Side-chain replacements in a nanobody designed against a CdiA nuclease domain

The starting design was a nanobody modelled against a tRNA nuclease CdiA C-terminal domain-containing protein from Prevotella. It lay across the target's strands, using its framework as well as its three CDR loops.

Target sequence: MYLDSEKSDKFKASTPDGKIEKFAMDVKTIGKTGKYIIKSTLEKASRQGARTVVLMQGTKKMTRQYVERQISLFQQKSPKRARDKMEYVIVVGASGNVHRHKLK

Starting nanobody: QVQLQESGGGLVQAGGSLRLSCAASAALSGLLVMGWYRQAPGKERAAAAAATSNGTGDAADSVKGRFTISRDNAKNTVYLQMNSLKPEDTAVYYCAAGINPFQFARYWGQGTQVTVSS

Predicted complex (target, then binder):
Amino acid sequence: MYLDSEKSDKFKASTPDGKIEKFAMDVKTIGKTGKYIIKSTLEKASRQGARTVVLMQGTKKMTRQYVERQISLFQQKSPKRARDKMEYVIVVGASGNVHRHKLK
Amino acid sequence: QVQLQESGGGLVQAGGSLRLSCAASAALSGLLVMGWYRQAPGKERAAAAAATSNGTGDAADSVKGRFTISRDNAKNTVYLQMNSLKPEDTAVYYCAAGINPFQFARYWGQGTQVTVSS
């Protein structure tokens, strides 16, 4: 299970860089886990032009360790075009808590 | 401050359909992500579907092909069309929204009960 963080719930919407206006982003709901589920999700999102992917936790099997392993696989084994474009993977847990994974 | 109000829940026979609505207060313009969570009896809350302001939506594998999320930005309203309902879809359905992806699910509705009888 992806554990909730109280500080994630209180993160300010407008980042220190200013307003978050329009992101090239995609949203995916992850309802099962597998060897490459999130890695392939990130690759597909990148082909569609996304620089940020929001992953909604749809199963308790989507743990922090699983997500981190999948991001590592993406960074190590996915095509360079896909890796170079992706900036953030944002995980939204079942309680609504948010964890950011900065890739660049 | 944004308030979310769900409606459209109720009792339905298996195989039936329901359309859930989530109306946001007038201050909801510019929400980048809106979605639906559900919590079945004895289970943890889980994401069912979400959509971006850019128009793409996604539903969890367990409901893919049966549930469709849509938005009416002029009315600040998100819909969840639920078709071919099954008893395992019985749950409280919650609307959630965020102004940006870093604080997704900052706003929550009170929930609406969906009960699917066999």
């Amino acid at each position: 299970m992806y554990l909730d963080s109280e500080k994630s719930d209180k993160f300010k919407a407008s980042t220190p860089d200013g307003k978050i206006e329009k992101f090239a982003m995609d949203v995916k709901t992850i309802g099962k886990t597998g060897k490459y589920i999130i890695k392939s999700t990130l690759e597909k999102a990148s082909r569609q032009g996304a620089r940020t992917v929001v992953l909604m936790q749809g199963t308790k099997k989507m743990t922090r360790q699983y997500v981190e392993r999948q991001i590592s696989l993406f960074q190590q084994k996915s095509p360079k075009r896909a890796r170079d474009k992706m900036e953030y993977v944002i995980v939204v847990g079942a309680s609504g808590n948010v964890h950011r994974h900065k890739l660049k | 401050q944004v308030q979310l109000q769900e409606s459209g829940g109720g009792l339905v026979q298996a195989g039936g359909s329901l359309r859930l609505s989530c109306a946001a207060s007038a201050a909801l313009s510019g929400l980048l992500v809106m979605g639906w969570y559900r919590q079945a009896p004895g289970k943890e809350r889980a994401a069912a579907a979400a959509a971006t302001s850019n128009g793409t939506g996604d539903a969890a594998d367990s409901v893919k092909g049966r549930f469709t999320i849509s938005r009416d930005n002029a009315k600040n309203t998100v819909y969840l069309q639920m078709n071919s309902l099954k008893p395992e879809d019985t749950a409280v359905y919650y609307c959630a929204a965020g102004i940006n992806p870093f604080q997704f699910a900052r706003y929550w509705g009170q929930g609406t009960q969906v009960t699917v009888s066999s």

Numbering runs sequentially along each chain and follows no antibody scheme. The binder's Tyr37, Ala47 and Ala50 gathered around target Met56, while CDR2 followed the target strand from Met25 to Thr29 and CDR3 covered a patch around target Ile90 and Val92. All structures and binding effects described here were computed, and none has been tested by experiment.

The first candidate was A50N, at a CDR2 alanine resting on target Met56. It scored below the starting design and could not be placed reliably on the target. A larger, polar amide probably suited this close hydrophobic contact poorly.

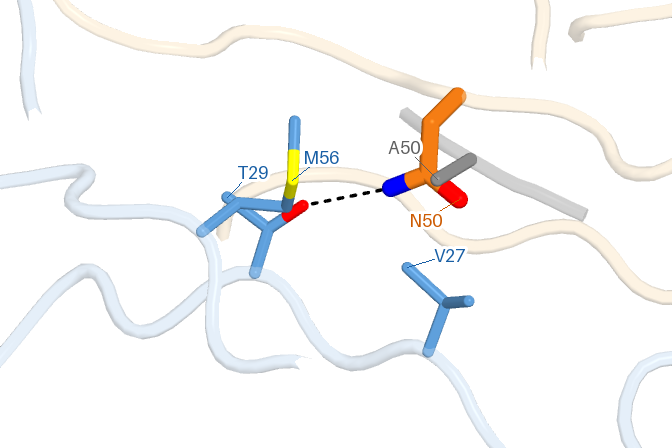
A50N, with the old side chain in gray, the new one in orange, and target Val27, Thr29 and Met56 in blue. Throughout, dashed lines are the polar contacts of just the one model drawn; the text goes by what most predictions agree on, which may be fewer bonds.

F102G removed a CDR3 ring that touched target Thr15, Phe23, Tyr88, Ile90 and Arg100. Predicted affinity was higher, and this became the current lead. Glycine made no lasting contact, but the binder shifted: its Tyr37 gained a hydrogen bond to the backbone of target Val92, and its Arg45 met target Ala94. Despite its contacts, the ring may have kept the framework from seating well.

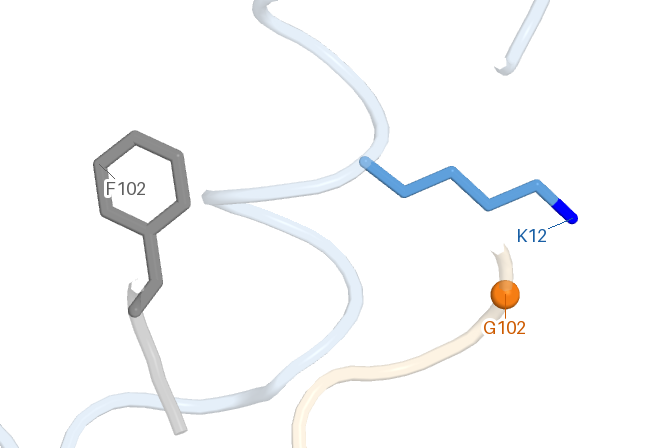
F102G near target Lys12, with the old binder overlaid on the new pose.

A59P changed a CDR2 residue whose backbone hydrogen-bonded to target Thr29. The replacement was predicted to weaken binding and left the pose uncertain. Proline lacks an amide hydrogen and restricts the backbone, either of which could disturb this pairing.

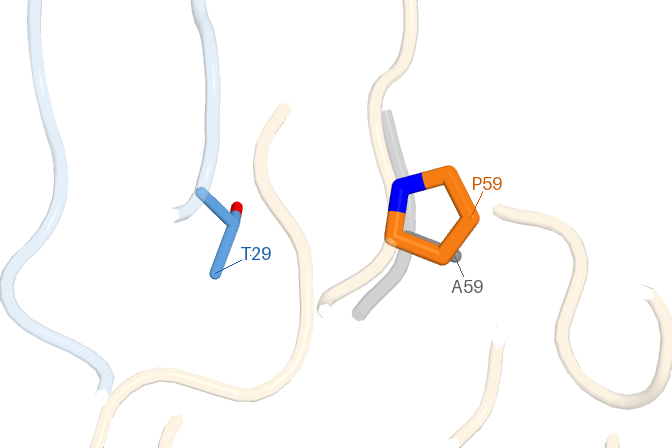
A59P beside target Thr29.

I99R replaced a CDR3 isoleucine that only grazed target Val54, Ile90 and Val92. It scored below the current lead. Arginine found no stable partner, the pose moved, and binder Tyr37 lost its bond to target Val92. A charge was probably unwelcome beside this nonpolar patch.

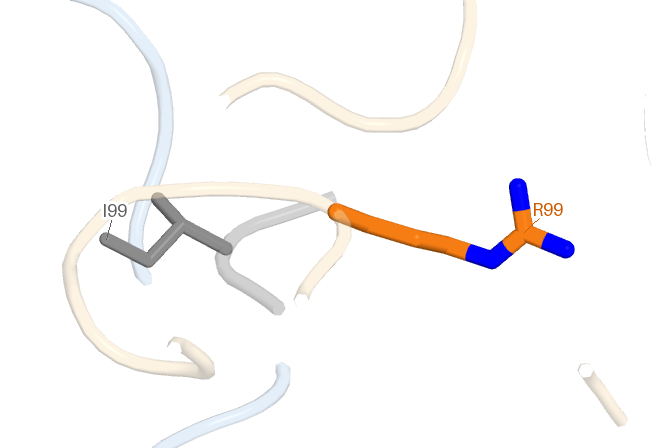
I99R, with the old binder overlaid on the new pose and no target residue near enough to show.

In A51F+I99A+P101D+F104L, the old Ala51 lightly touched target Val27, Ile99 skimmed the nonpolar patch, Pro101 had no regular contact, and Phe104 leaned on target Val98. Predicted affinity was lower. No dependable pose emerged, and the loss could not be assigned to any one replacement.

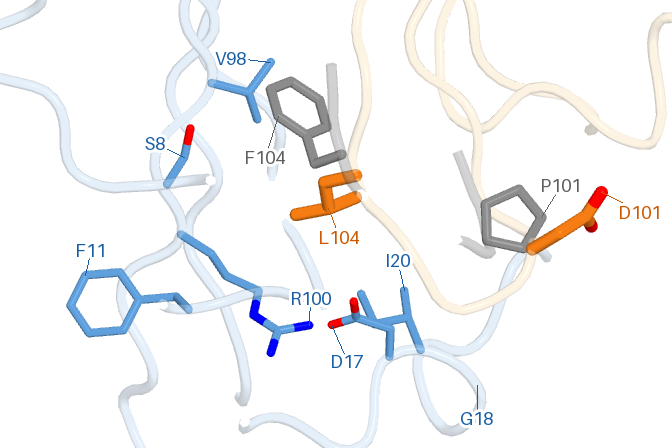
F104L and P101D, with target residues including Asp17, Ile20, Val98 and Arg100.

L32F enlarged a CDR1 leucine lying against target Met25. This candidate scored below the current lead. The ring kept that contact and reached target Val54, but the binder moved, so making room for it may have cost more than it gained.

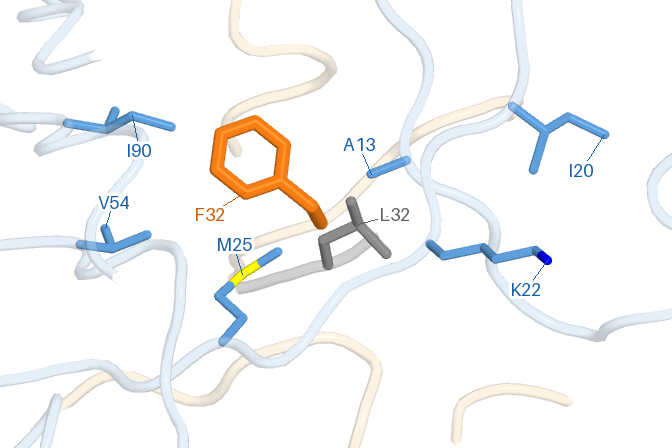
L32F among target Ile20, Met25, Val54 and Ile90.

N100S shortened a CDR3 asparagine that had no consistent partner. Predicted affinity was essentially unchanged, and the replacement was not kept. Serine was equally unengaged. In a shifted pose, binder Tyr37 pressed on target Val92 and binder Arg106 bonded to the backbone of target Gly96, without net benefit.

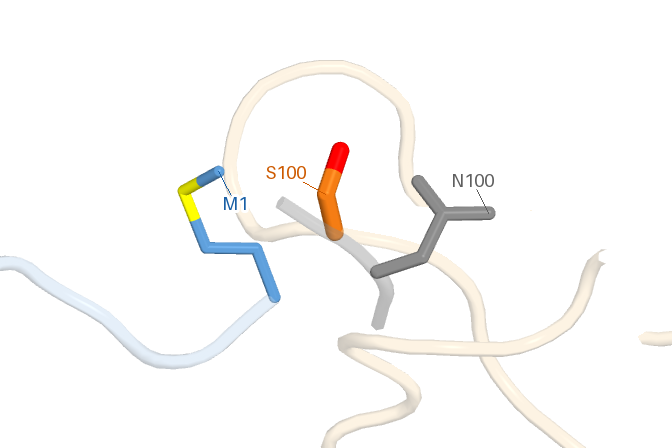
N100S near target Met1, with the old binder overlaid on the new pose.

T52F+S53W+G57L+F104N altered Thr52, which sat on target Met25 and Val27, Ser53 and Gly57, which brushed target Lys22 and Val27 respectively, and Phe104, on target Val98. It scored far below the current lead, with no reliable pose. Crowding along CDR2 and the loss of a hydrophobic CDR3 contact were both plausible causes.

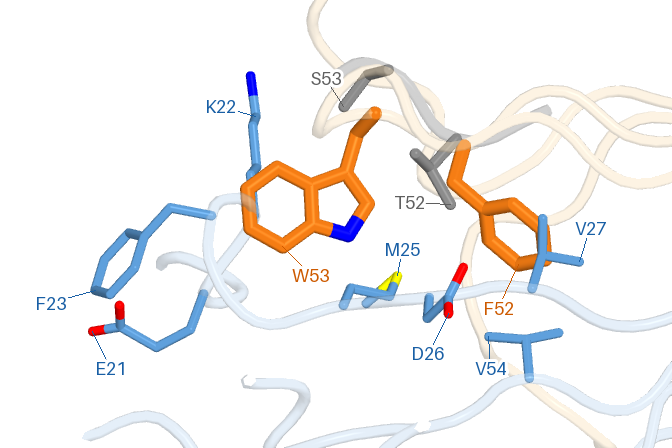
T52F and S53W overlaid on the earlier pose, near target Lys22, Met25 and Val27.

R106L exchanged a CDR3 arginine that made no persistent contact. The candidate scored about level with the current lead and was set aside. Leucine settled on target Val92 and Gly96 as the pose shifted, showing that an added hydrophobic contact need not raise predicted affinity.

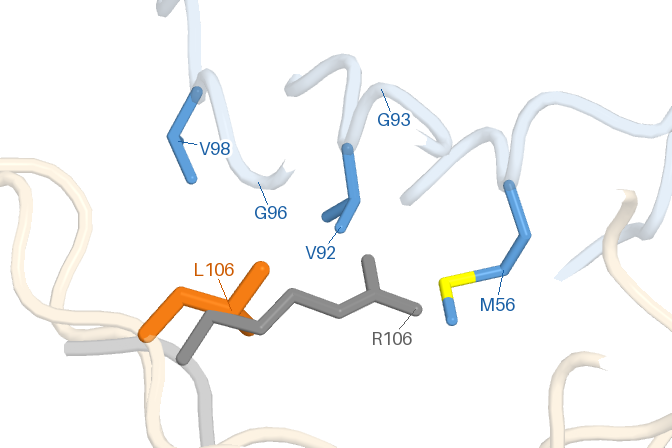
R106L beside target Val92, Gly96 and Val98.

N54L+T56Y+D58Q+N100L changed the unengaged Asn100 and a polar stretch of CDR2. Binder Asn54, Thr56 and Asp58 hydrogen-bonded to the target backbone at Lys22, Met25 and Thr29 respectively, and the aspartate also engaged that threonine's side chain and target Lys28. The combination was predicted to weaken binding greatly. Its placement was uncertain, probably because the bonds aligning CDR2 with the target were disrupted together.

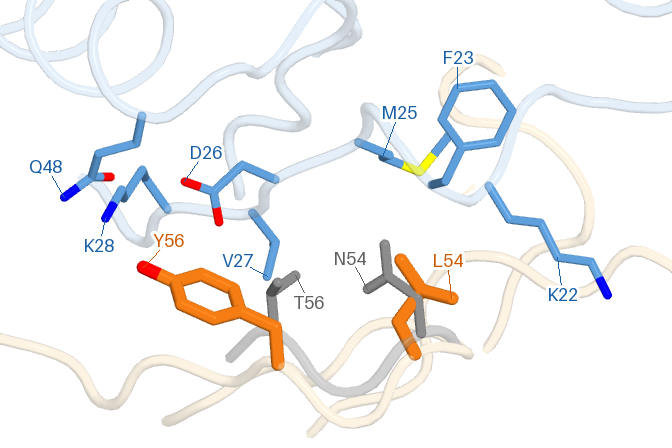
N54L and T56Y overlaid on the earlier pose, near target Lys22, Met25 and Asp26.

F104I replaced the CDR3 ring that rested on target Val98. Predicted affinity was lower. Isoleucine contacted target Met56 and Val92 instead, and in the altered pose binder Asp61 gained a salt bridge to target Lys32 while binder Glu44 left target Lys60. The new contacts apparently did not repay those given up.

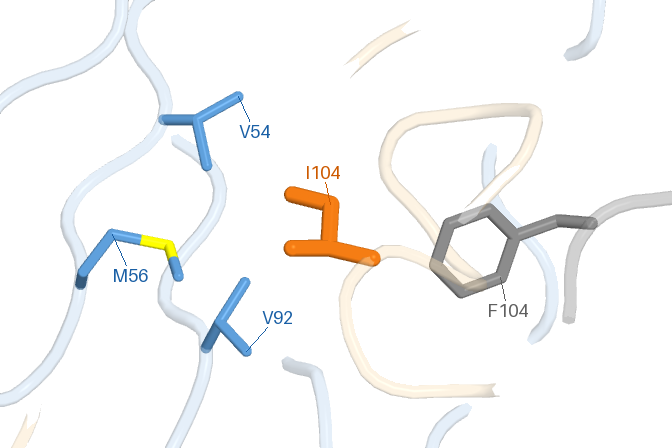
F104I near target Val54, Met56 and Val92, with the old binder overlaid on the new pose.

T56W changed only the CDR2 threonine bonded to the backbone of target Met25. It scored below the current lead and gave no trustworthy pose. Tryptophan removed the hydroxyl and added a large ring, which may have been hard to fit beside the strand.

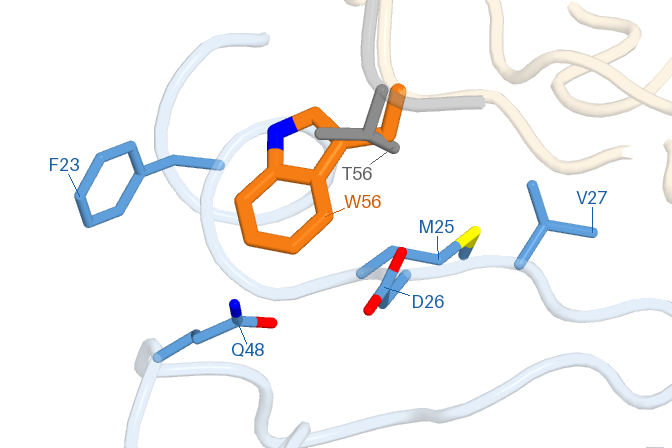
T56W alongside target Met25, Asp26 and Val27.

A105V enlarged a CDR3 alanine that had no stable contact in the current lead. It was predicted to weaken binding, and the pose was unresolved. The contacts did not explain this result.

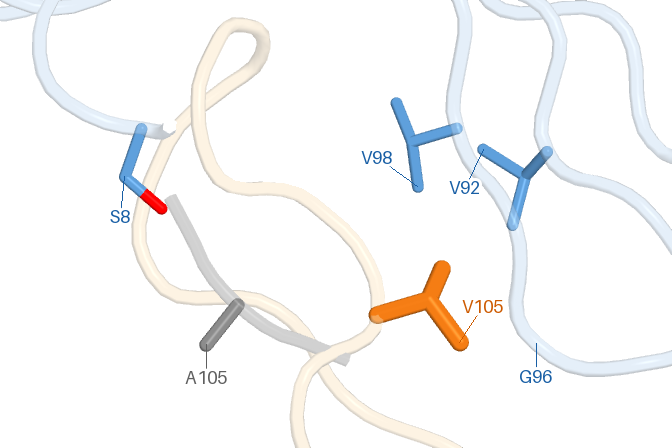
A105V overlaid on the earlier pose, near target Val92, Gly96 and Val98.

S29T+G57T+P101R+R106L involved positions across all three loops, of which only Gly57 touched the target, faintly, at Val27. It scored above the current lead and took its place. Binder Leu106 lay on target Val92, Gly96 and Val98, while binder Thr57 still grazed the target and the other new residues remained free. The pose shifted, adding contacts from binder Leu32, Tyr37 and Asp58 to target Glu21, Val92 and Val27 respectively. Since R106L alone had been neutral, the gain seemed to need at least one of the other replacements.

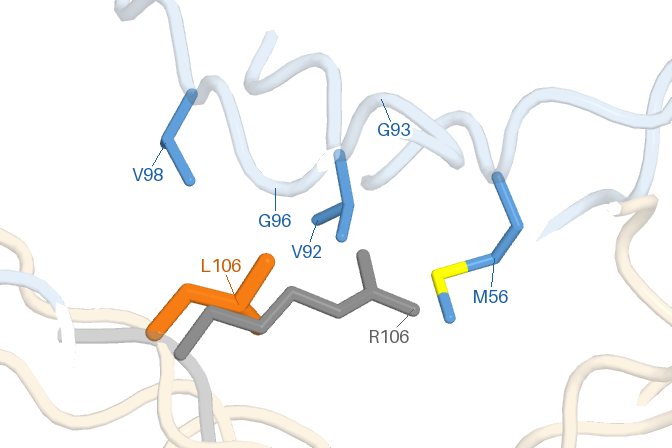
R106L with target Met56, Val92, Gly96 and Val98.

T52Q+D58F+G102N+Y107L was built on this new lead. Binder Thr52 covered target Met25 and Val27, and binder Asp58 touched target Val27 and Lys28 while bonding to target Thr29. In CDR3, Gly102 brushed target Lys12 and Ala13, and Tyr107 had no firm contact. Predicted affinity was much lower, with no credible pose. Disruption of the CDR2 contacts was a likely cause, though no replacement was tested separately.

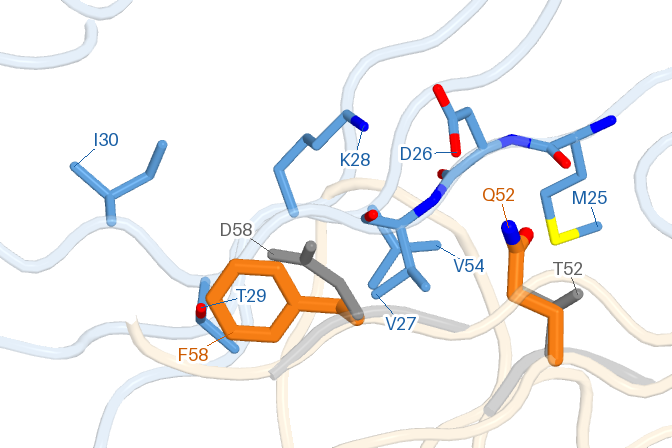
T52Q and D58F overlaid on the earlier pose, near target Met25, Val27, Lys28 and Thr29.

F104V trimmed a ring that by now touched target Ile90, Val92 and Val98. The replacement was predicted to strengthen binding and was carried forward. Valine fitted against target Ile90, Val98 and Arg100, and the binder's Asn100 gained a hydrogen bond to target Glu21. A compact side chain may have let CDR3 settle better. The similar isoleucine had scored below an earlier lead, so the benefit probably depended on exact size or on the surrounding loop.

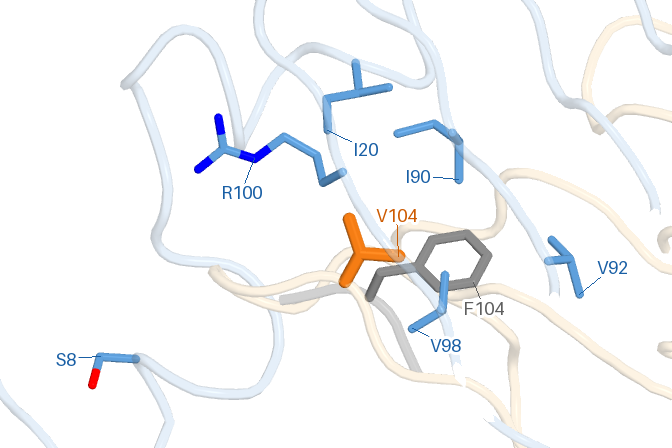
F104V among target Ile90, Val92, Val98 and Arg100.

L32F was then tried in this background, where the leucine contacted target Ile20 and Glu21. Predicted affinity hardly changed, and leucine stayed. Phenylalanine reached target Ile20, Met25, Val54 and Ile90, and binder Asn54 bonded to the backbone of target Met25, but binder Asn100 lost its bond to target Glu21. Gains and losses may have cancelled.

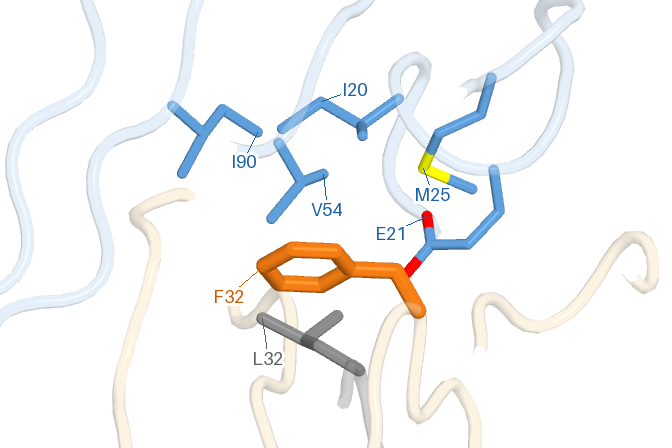
L32F with target Ile20, Glu21, Met25, Val54 and Ile90.

V104Y put a ring back where valine touched target Ile90, Val98 and Arg100. It scored below the current lead. Tyrosine kept the latter contacts but traded target Ile90 for Ile20, again suggesting that a small nonpolar group fitted this pose better.

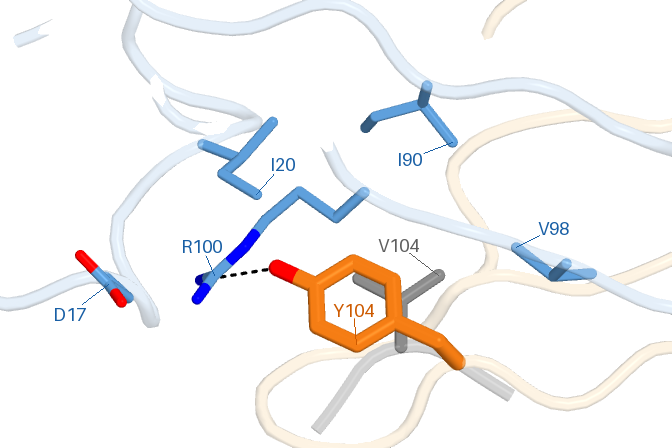
V104Y near target Ile20, Ile90, Val98 and Arg100.

T56V replaced the threonine bonded to the backbone of target Met25 with a nonpolar residue of similar shape. It scored on a par with the current lead and was not adopted. Valine gave up the bond and rested on target Asp26. Set beside the tryptophan result, this suggested that size mattered more here than the hydroxyl.

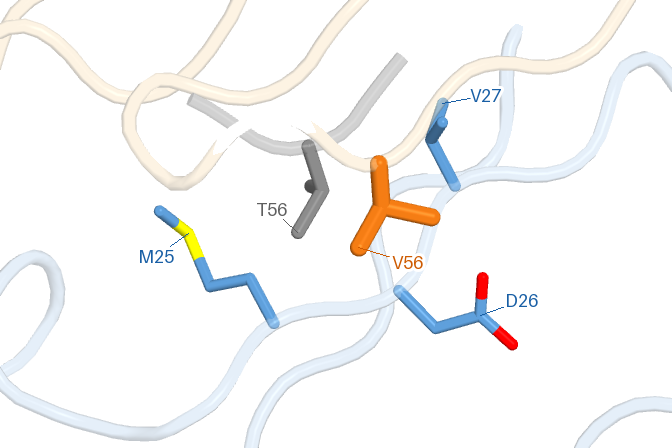
T56V beside target Met25, Asp26 and Val27.

The best design overall carried S29T+G57T+P101R+F102G+F104V+R106L. Its predicted affinity was far higher than that of the starting design, and its interface was modelled with confidence.

Final nanobody: QVQLQESGGGLVQAGGSLRLSCAASAALTGLLVMGWYRQAPGKERAAAAAATSNGTTDAADSVKGRFTISRDNAKNTVYLQMNSLKPEDTAVYYCAAGINRGQVALYWGQGTQVTVSS

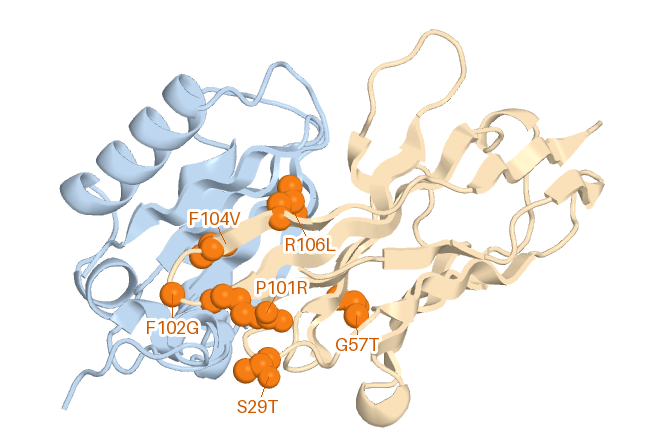
The final complex, with the target in pale blue, the binder in pale orange and the side chains that differ from the start as orange spheres.

For this target, the predictions favored a binder that surrounds target Met56 with Val33, Tyr37 and the small Ala47 and Ala50, with Tyr37 and Ala47 also hydrogen-bonding to the target backbone. Of these, only position 50 was varied. Along the target strand from Met25 to Thr29, they favored a compact threonine or valine at binder position 56 and retention of Thr52 and Asp58, although those two were changed only in combinations.

In CDR3, the favored arrangement was glycine at 102, valine at 104 against target Ile90 and Val98, and, as part of a combination, leucine at 106 over target Val92. The predictions argued against bulky residues in CDR2, asparagine at binder position 50, proline at 59, arginine at 99 and valine at 105. Extra contacts alone were a poor guide, because a replacement often changed how the whole nanobody sat.